Mutating a nanobody against the BRCT domain of a DNA ligase

The target is the BRCT domain of DNA ligase from Methylacidiphilum infernorum: ASSGTLSGKTFVITGTLSEPRESIAQKIISKGGRVSNSLSRKTSYLVVGSDPGSKLQEAKKLGIPLINEQELLEMLHGG

The starting binder is a nanobody of 124 residues: QVQLVESGGGLVQAGDSLRVSCAGSGFSFSNHAMGWFRQAPGKEREFVASINILGRTNYADSVRGRFTISRDNAESMMYLQMNSLKPEDTAVYYCAANRRAVRLYRDEDEYDYWGQGTQVTVSS

A model of the two together, with the target as the first chain:
Amino acid sequence: ASSGTLSGKTFVITGTLSEPRESIAQKIISKGGRVSNSLSRKTSYLVVGSDPGSKLQEAKKLGIPLINEQELLEMLHGG
Amino acid sequence: QVQLVESGGGLVQAGDSLRVSCAGSGFSFSNHAMGWFRQAPGKEREFVASINILGRTNYADSVRGRFTISRDNAESMMYLQMNSLKPEDTAVYYCAANRRAVRLYRDEDEYDYWGQGTQVTVSS
């Protein structure tokens, strides 16, 4: 595995995705990113699935950028 | 704490070129989509151009082919190169940032952070 285009980027996943969360997490990790269970000021993106919980509002308050699953896949291909 | 500061506006003649700049601080510039809007006297603020984190761009029809949006994430800067300026381009130009990192929005209501604007005046 190479150092990835997502190096230095931390992702938090909320809501339901079309693929299992663990599968998505492994794709992020394979491109050099990190996945965390909690939001912080160091979080790069919140990945927003269907029926997101309180993390969506928290991310908005913290100013954390948002992407959906399809946008994440675009980052994985081009990023 | 979040700041967007435009610069580079001025008075030019029709047909001239001008580059305006936007400096971002206090937020993760490279992780946000960015956009330019403008407001002419007595008119509603309107979309000009946007650029996402992947470098994809969108332009208003009135500026397509004449204006170019770009970004330098290392310097936390966004630019708008305006060529073949017309008197109709006279406006205050605002930079804006959008938490939705990939989708290219034209609607100003989707943008979270705004600068104070820089005046561009194009004389005939």

Numbering runs sequentially along each chain, without an antibody scheme. All structures and binding outcomes here are computed predictions, not laboratory measurements.

The site on the target includes strand residues K9 and Y45, a loop from G63 to I67, and helix residues K60, E71, E74 and M75. Of the nanobody's binding loops, CDR1 meets target K9, Y45 and P65, while CDR2 meets Y45, E74 and M75. CDR3 pairs its backbone with that of target L66 and extends to E71. Each mutant is built on, and compared with, the best design so far, called the baseline.

The first mutant carries Y113→K in CDR3, where the tyrosine only grazes target G63. Introduced into the baseline, it produces no net change in predicted binding. The lysine grazes G63 too, while binder V102 gains contact with target M75 and binder N31 loses contact with target P65. Position 113 seems too peripheral for this swap to matter, and the starting design remains the baseline.

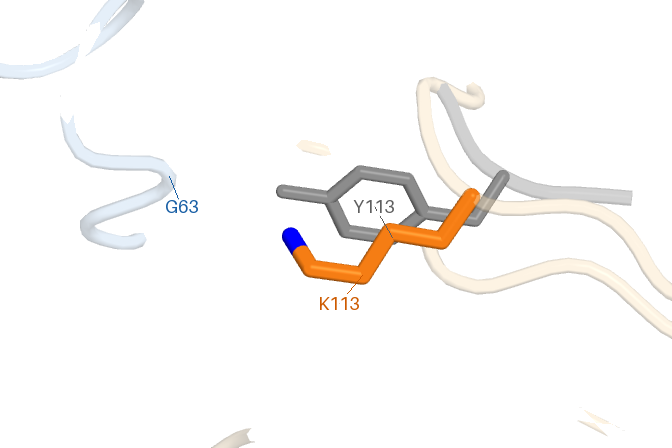
Y113→K near target G63, with the old side chain in gray, the new one in orange and the target in blue. Throughout, dashed lines are the polar contacts of just the one model drawn; the description keeps to bonds found in a majority of the models.

Next come N31→M in CDR1 and I53→L in CDR2. N31 hydrogen bonds to target K9 and Y45 and rests against Y45 and P65, while I53 lies against target Y45 and M75. The modelled complex binds far less tightly than the baseline, and the nanobody has no reliable placement. Methionine cannot reproduce the amide's hydrogen bonds, a plausible cause, though the leucine may contribute. Neither is kept.

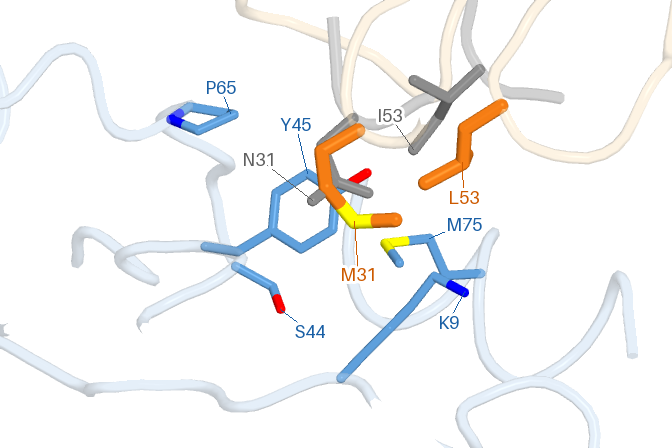
N31→M and I53→L with target K9, S44, Y45, P65 and M75.

Another pair is S28→K in CDR1 and L54→I in CDR2. S28 brushes target P65, and L54 sits against target E74 and M75. The predicted interaction loses much of its strength against the baseline, and both mutations are dropped. With the bound arrangement uncertain, the cause is a guess: isoleucine branches closer to the backbone and may fit the helix poorly, or lysine may be awkward near P65.

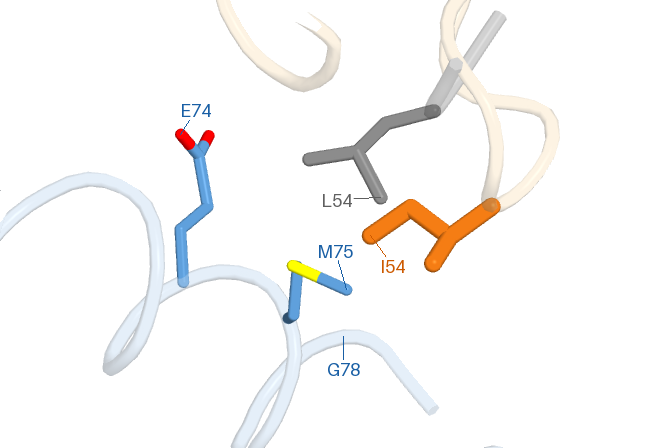
L54→I with target E74, M75 and G78.

I53→R replaces the isoleucine lying against target Y45 and M75. Incorporating it is expected to reduce affinity sharply, so it is set aside. No dependable complex emerges, probably because a long, charged side chain is hard to accommodate on this largely nonpolar patch.

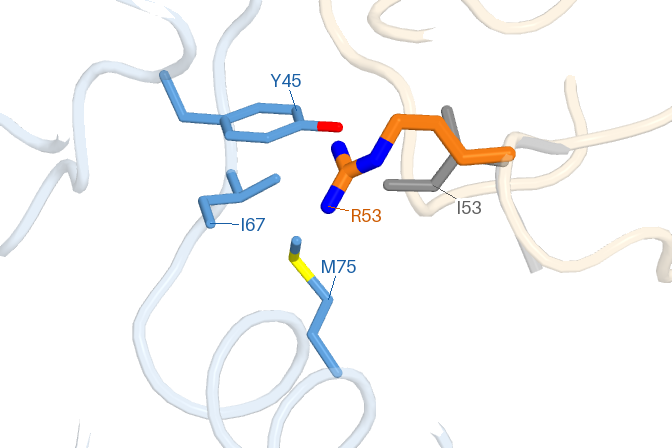
I53→R, laid onto the earlier design's pose, with target Y45, I67 and M75.

R99→E reverses a charge in CDR3. The arginine hydrogen bonds to the backbone of target K60, lies along K60, I64 and P65, and pairs its own backbone with L66. In the baseline, this mutation produces a large loss in computed binding and is discarded. Its contacts are uncertain, but glutamate cannot donate arginine's side-chain hydrogen bond and offers less nonpolar surface, which may suit this loop poorly.

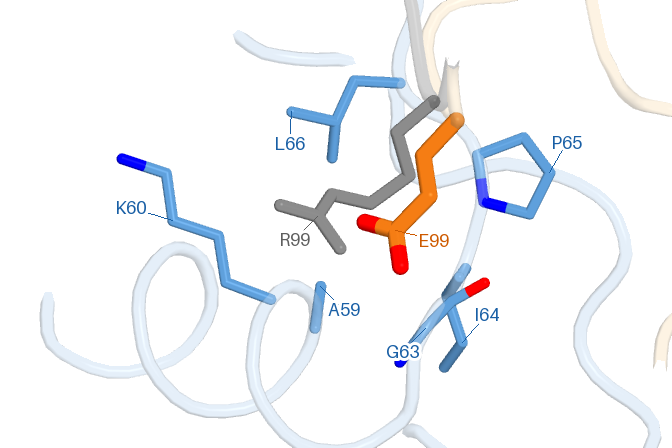
R99→E, laid onto the earlier design's pose, with target K60, G63, I64, P65 and L66.

R103→F changes a CDR3 residue that only just reaches target E71. The complex is predicted to bind far less tightly, so R103 stays. The mutant cannot be placed with confidence, and so faint an original contact does not explain the loss. Arginine might support the loop's shape or offer longer-range attraction to the target's acidic helix.

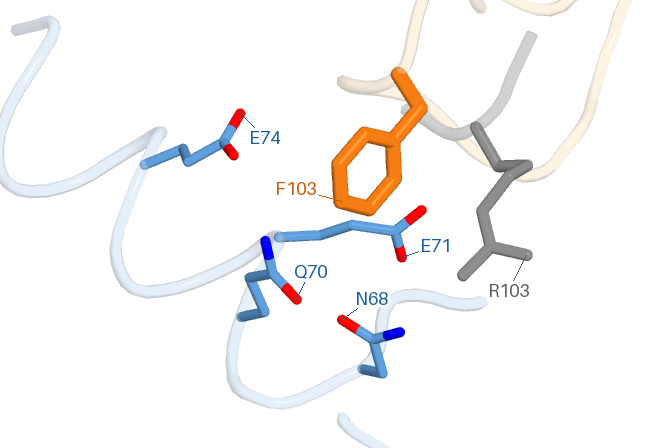
R103→F with target N68, Q70, E71 and E74.

S30→H replaces a CDR1 serine that hydrogen bonds to target K9. The modelled interaction loses a great deal of strength, and the baseline stands. No clear binding geometry remains. The bulkier ring may be unable to meet the lysine as the small hydroxyl does.

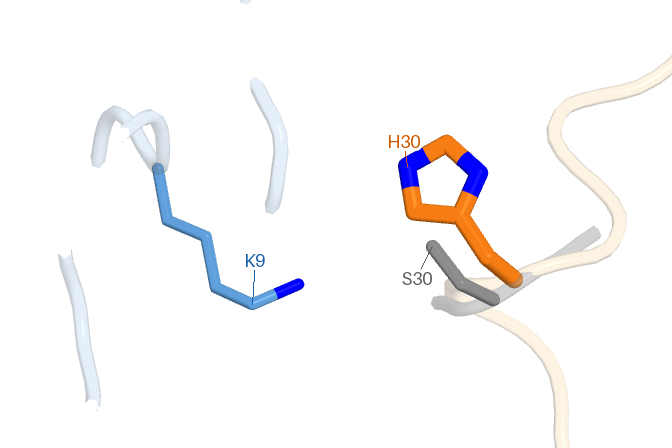
S30→H beside target K9.

A101→L enlarges a CDR3 residue that touches target Y45 and shares a backbone hydrogen bond with target L66. Incorporating it greatly reduces predicted affinity, so alanine is retained. The mutant's position on the target is unresolved. Backbone pairing holds the chains close together here, probably leaving room for a methyl group but not for leucine.

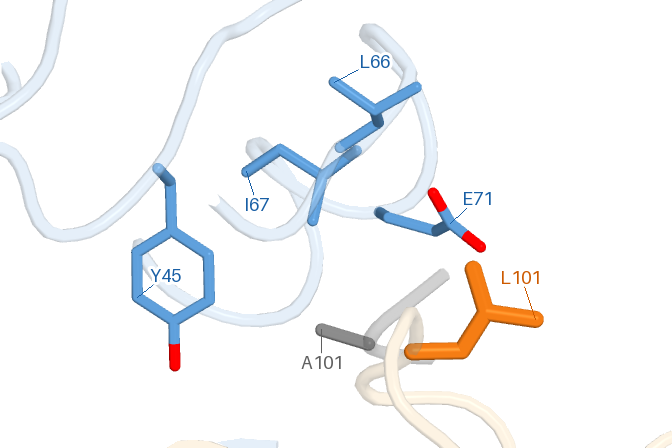
A101→L with target Y45, L66, I67 and E71.

S30→E and R99→L arrive together, replacing the serine bonded to target K9 and the arginine that engages target K60 and I64 through L66. The pair produces a loss in predicted binding and is not adopted. There is no trustworthy structure from which to read new contacts, and this mutant cannot tell us whether one mutation or the combination is responsible.

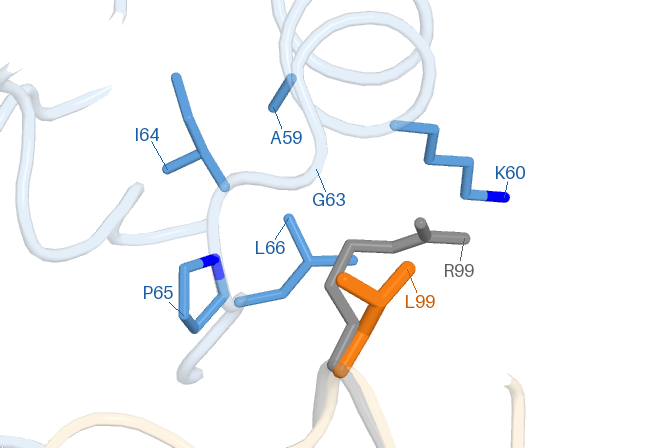
R99→L with target K60, G63, I64, P65 and L66.

R99→F puts an aromatic ring in place of the same arginine, which lies along target K60, I64 and P65. The computed complex binds much less tightly than the baseline, and the mutation is dropped. No settled pose is found. A broad, rigid ring may be unable to follow the target loop as a flexible chain can.

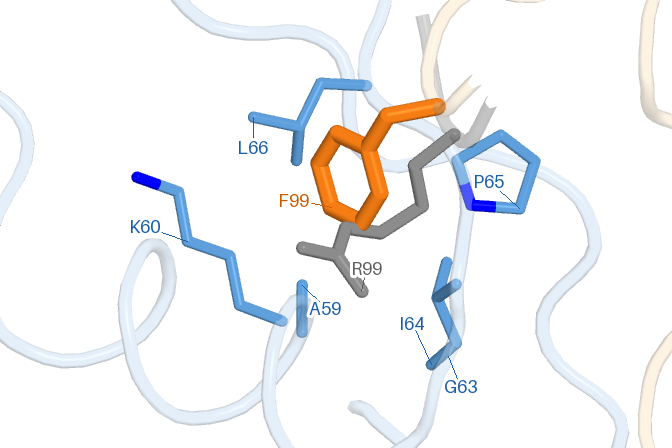
R99→F with target K60, G63, I64, P65 and L66.

The next mutant combines H32→F in CDR1 with R99→L. H32 rests on target P65, which R99 also contacts along with K60 and I64. The predicted interaction gains strength, and this double mutant becomes the baseline.

F32 still rests on target P65. L99 gives up the hydrogen bond to target K60, but packs against K60, G63, I64 and P65 and preserves the backbone pairing with L66. Binder N31 loses its contact with P65. Phenylalanine and leucine plausibly form a joint nonpolar surface around the proline, a residue that stacks well with aromatic rings. Neither is tested alone, so the credit belongs to the pair. The earlier loss with R99→L beside S30→E suggests that the accompanying residues matter.

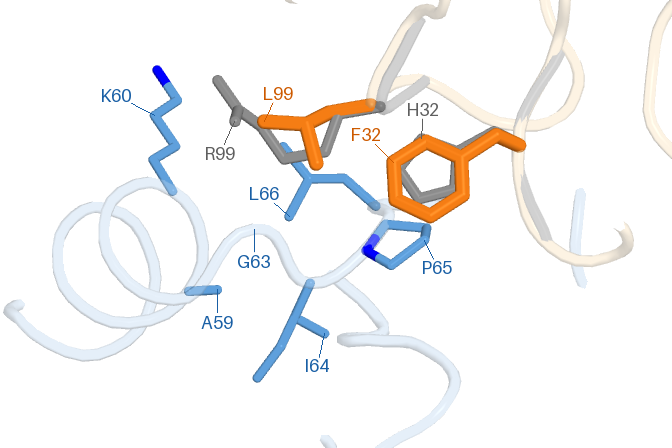
H32→F and R99→L with target K60, G63, I64, P65 and L66.

I53→V removes one carbon from the CDR2 side chain that lies against target Y45 and M75. Incorporating it boosts predicted affinity, and V53 joins the baseline. The valine only skims Y45 and no longer packs against M75, so the contacts alone do not explain the gain. A smaller residue may let its neighbours settle more comfortably, which would also fit the losses with arginine and, less directly, with leucine in a double mutant.

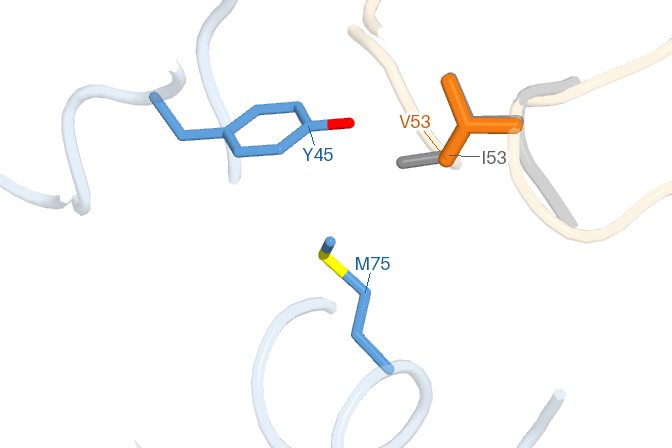
I53→V with target Y45 and M75.

F32→L and L54→R alter the ring on target P65 and the leucine against target E74 and M75. Introduced into the baseline, they produce a large loss in modelled binding, and neither is carried forward. The docking is uncertain. Arginine could in principle pair with E74 but may cover M75 poorly, while leucine at 32 gives up the flat face against the proline. Either could account for the result.

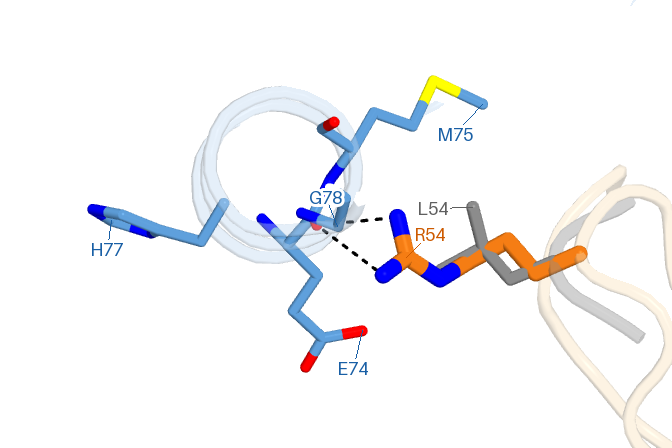
L54→R with target E74, M75, H77 and G78.

S30→E is now tried alone, in a baseline where the serine makes only glancing contact with target K9 and Y45. The complex is predicted to bind more tightly, and E30 is kept. Its contacts remain just as light, with no salt bridge evident. Attraction between the carboxylate and K9 over a distance is a reasonable inference. This same mutation was part of a losing pair before F32 and V53 were present, so one failed combination need not rule a mutation out.

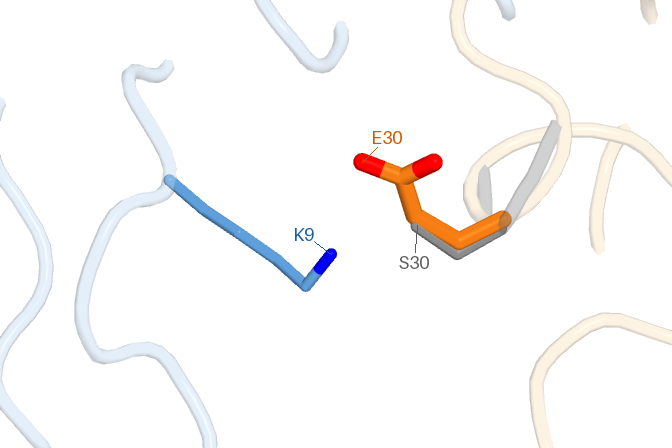
S30→E beside target K9.

E30→L swaps that glutamate, at the fringe of target K9 and Y45, for a hydrocarbon. The computed interaction is far weaker than the baseline's, so E30 stays. Leucine grazes the same residues, and binder N31 regains contact with target P65, which does not explain a loss. Charge and polarity probably matter more here, since leucine offers the lysine no attraction and the largely neutral histidine also fared badly.

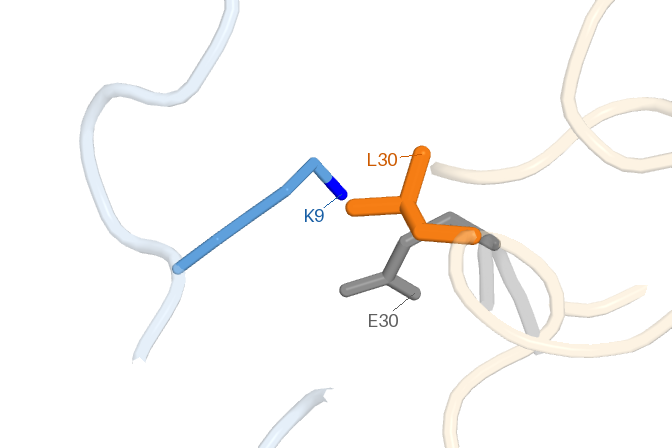
E30→L beside target K9.

F32→P replaces the CDR1 ring resting on target P65. Incorporating it is expected to reduce affinity severely, and F32 is retained. The nanobody has no well-defined placement. Proline removes the aromatic surface and also restricts the backbone, so it may disturb the neighbouring N31 as well.

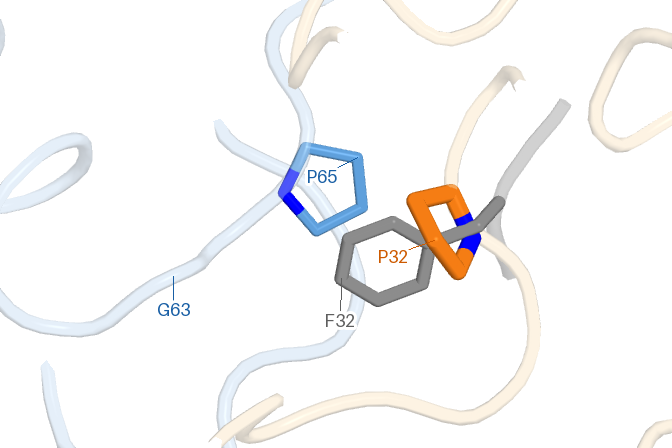
F32→P with target G63 and P65.

A33→G in CDR1 and G55→L in CDR2 change residues with no consistent target contact. Together they produce a loss in predicted binding, leaving the baseline unchanged. Neither new residue makes steady contact either, but binder L99 shifts its packing from target I64 to P65. The effect is probably indirect, because adding or removing glycine changes which shapes a loop can adopt.

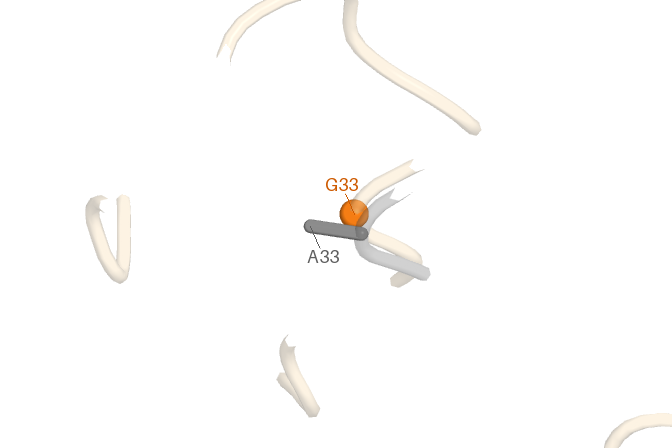
A33→G, with no target residue close enough to be drawn.

The best design overall carries S30→E, H32→F, I53→V and R99→L. Its interface is confidently modelled, and it is predicted to bind far better than the starting nanobody. Its sequence is: QVQLVESGGGLVQAGDSLRVSCAGSGFSFENFAMGWFRQAPGKEREFVASINVLGRTNYADSVRGRFTISRDNAESMMYLQMNSLKPEDTAVYYCAANLRAVRLYRDEDEYDYWGQGTQVTVSS

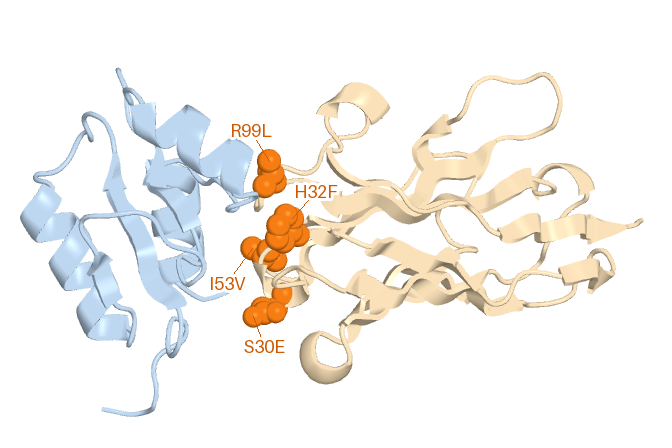
The whole final complex, with the target in pale blue, the binder in pale orange and the side chains that differ from the start as orange spheres.

The predictions favor a binder that pairs its CDR3 backbone at positions 99 and 101 with target L66 and surrounds that pairing with nonpolar side chains of suitable size. That means a small alanine at 101 against target Y45, and leucine at 99 on target G63 and I64 together with an aromatic ring at 32 on target P65. In CDR2 they favor a compact valine at 53, with leucine retained at 54 against target E74, M75 and G79.

Polar residues complete the favored interface. Binder N31 hydrogen bonds to target K9 and Y45, an acidic residue at 30 sits near K9, and binder R56 forms a salt bridge with target E74. Binder V102 rests against target E71, although neither it nor R56 is ever mutated. Arginine at 103 appears worth keeping despite its slight contact.

The predictions argue against extra bulk at 101, arginine at 53, glutamate or phenylalanine at 99, histidine or leucine at 30, proline at 32 and phenylalanine at 103. Changes at 28, 31, 33, 54 and 55 also call for caution, though that evidence comes only from paired mutations.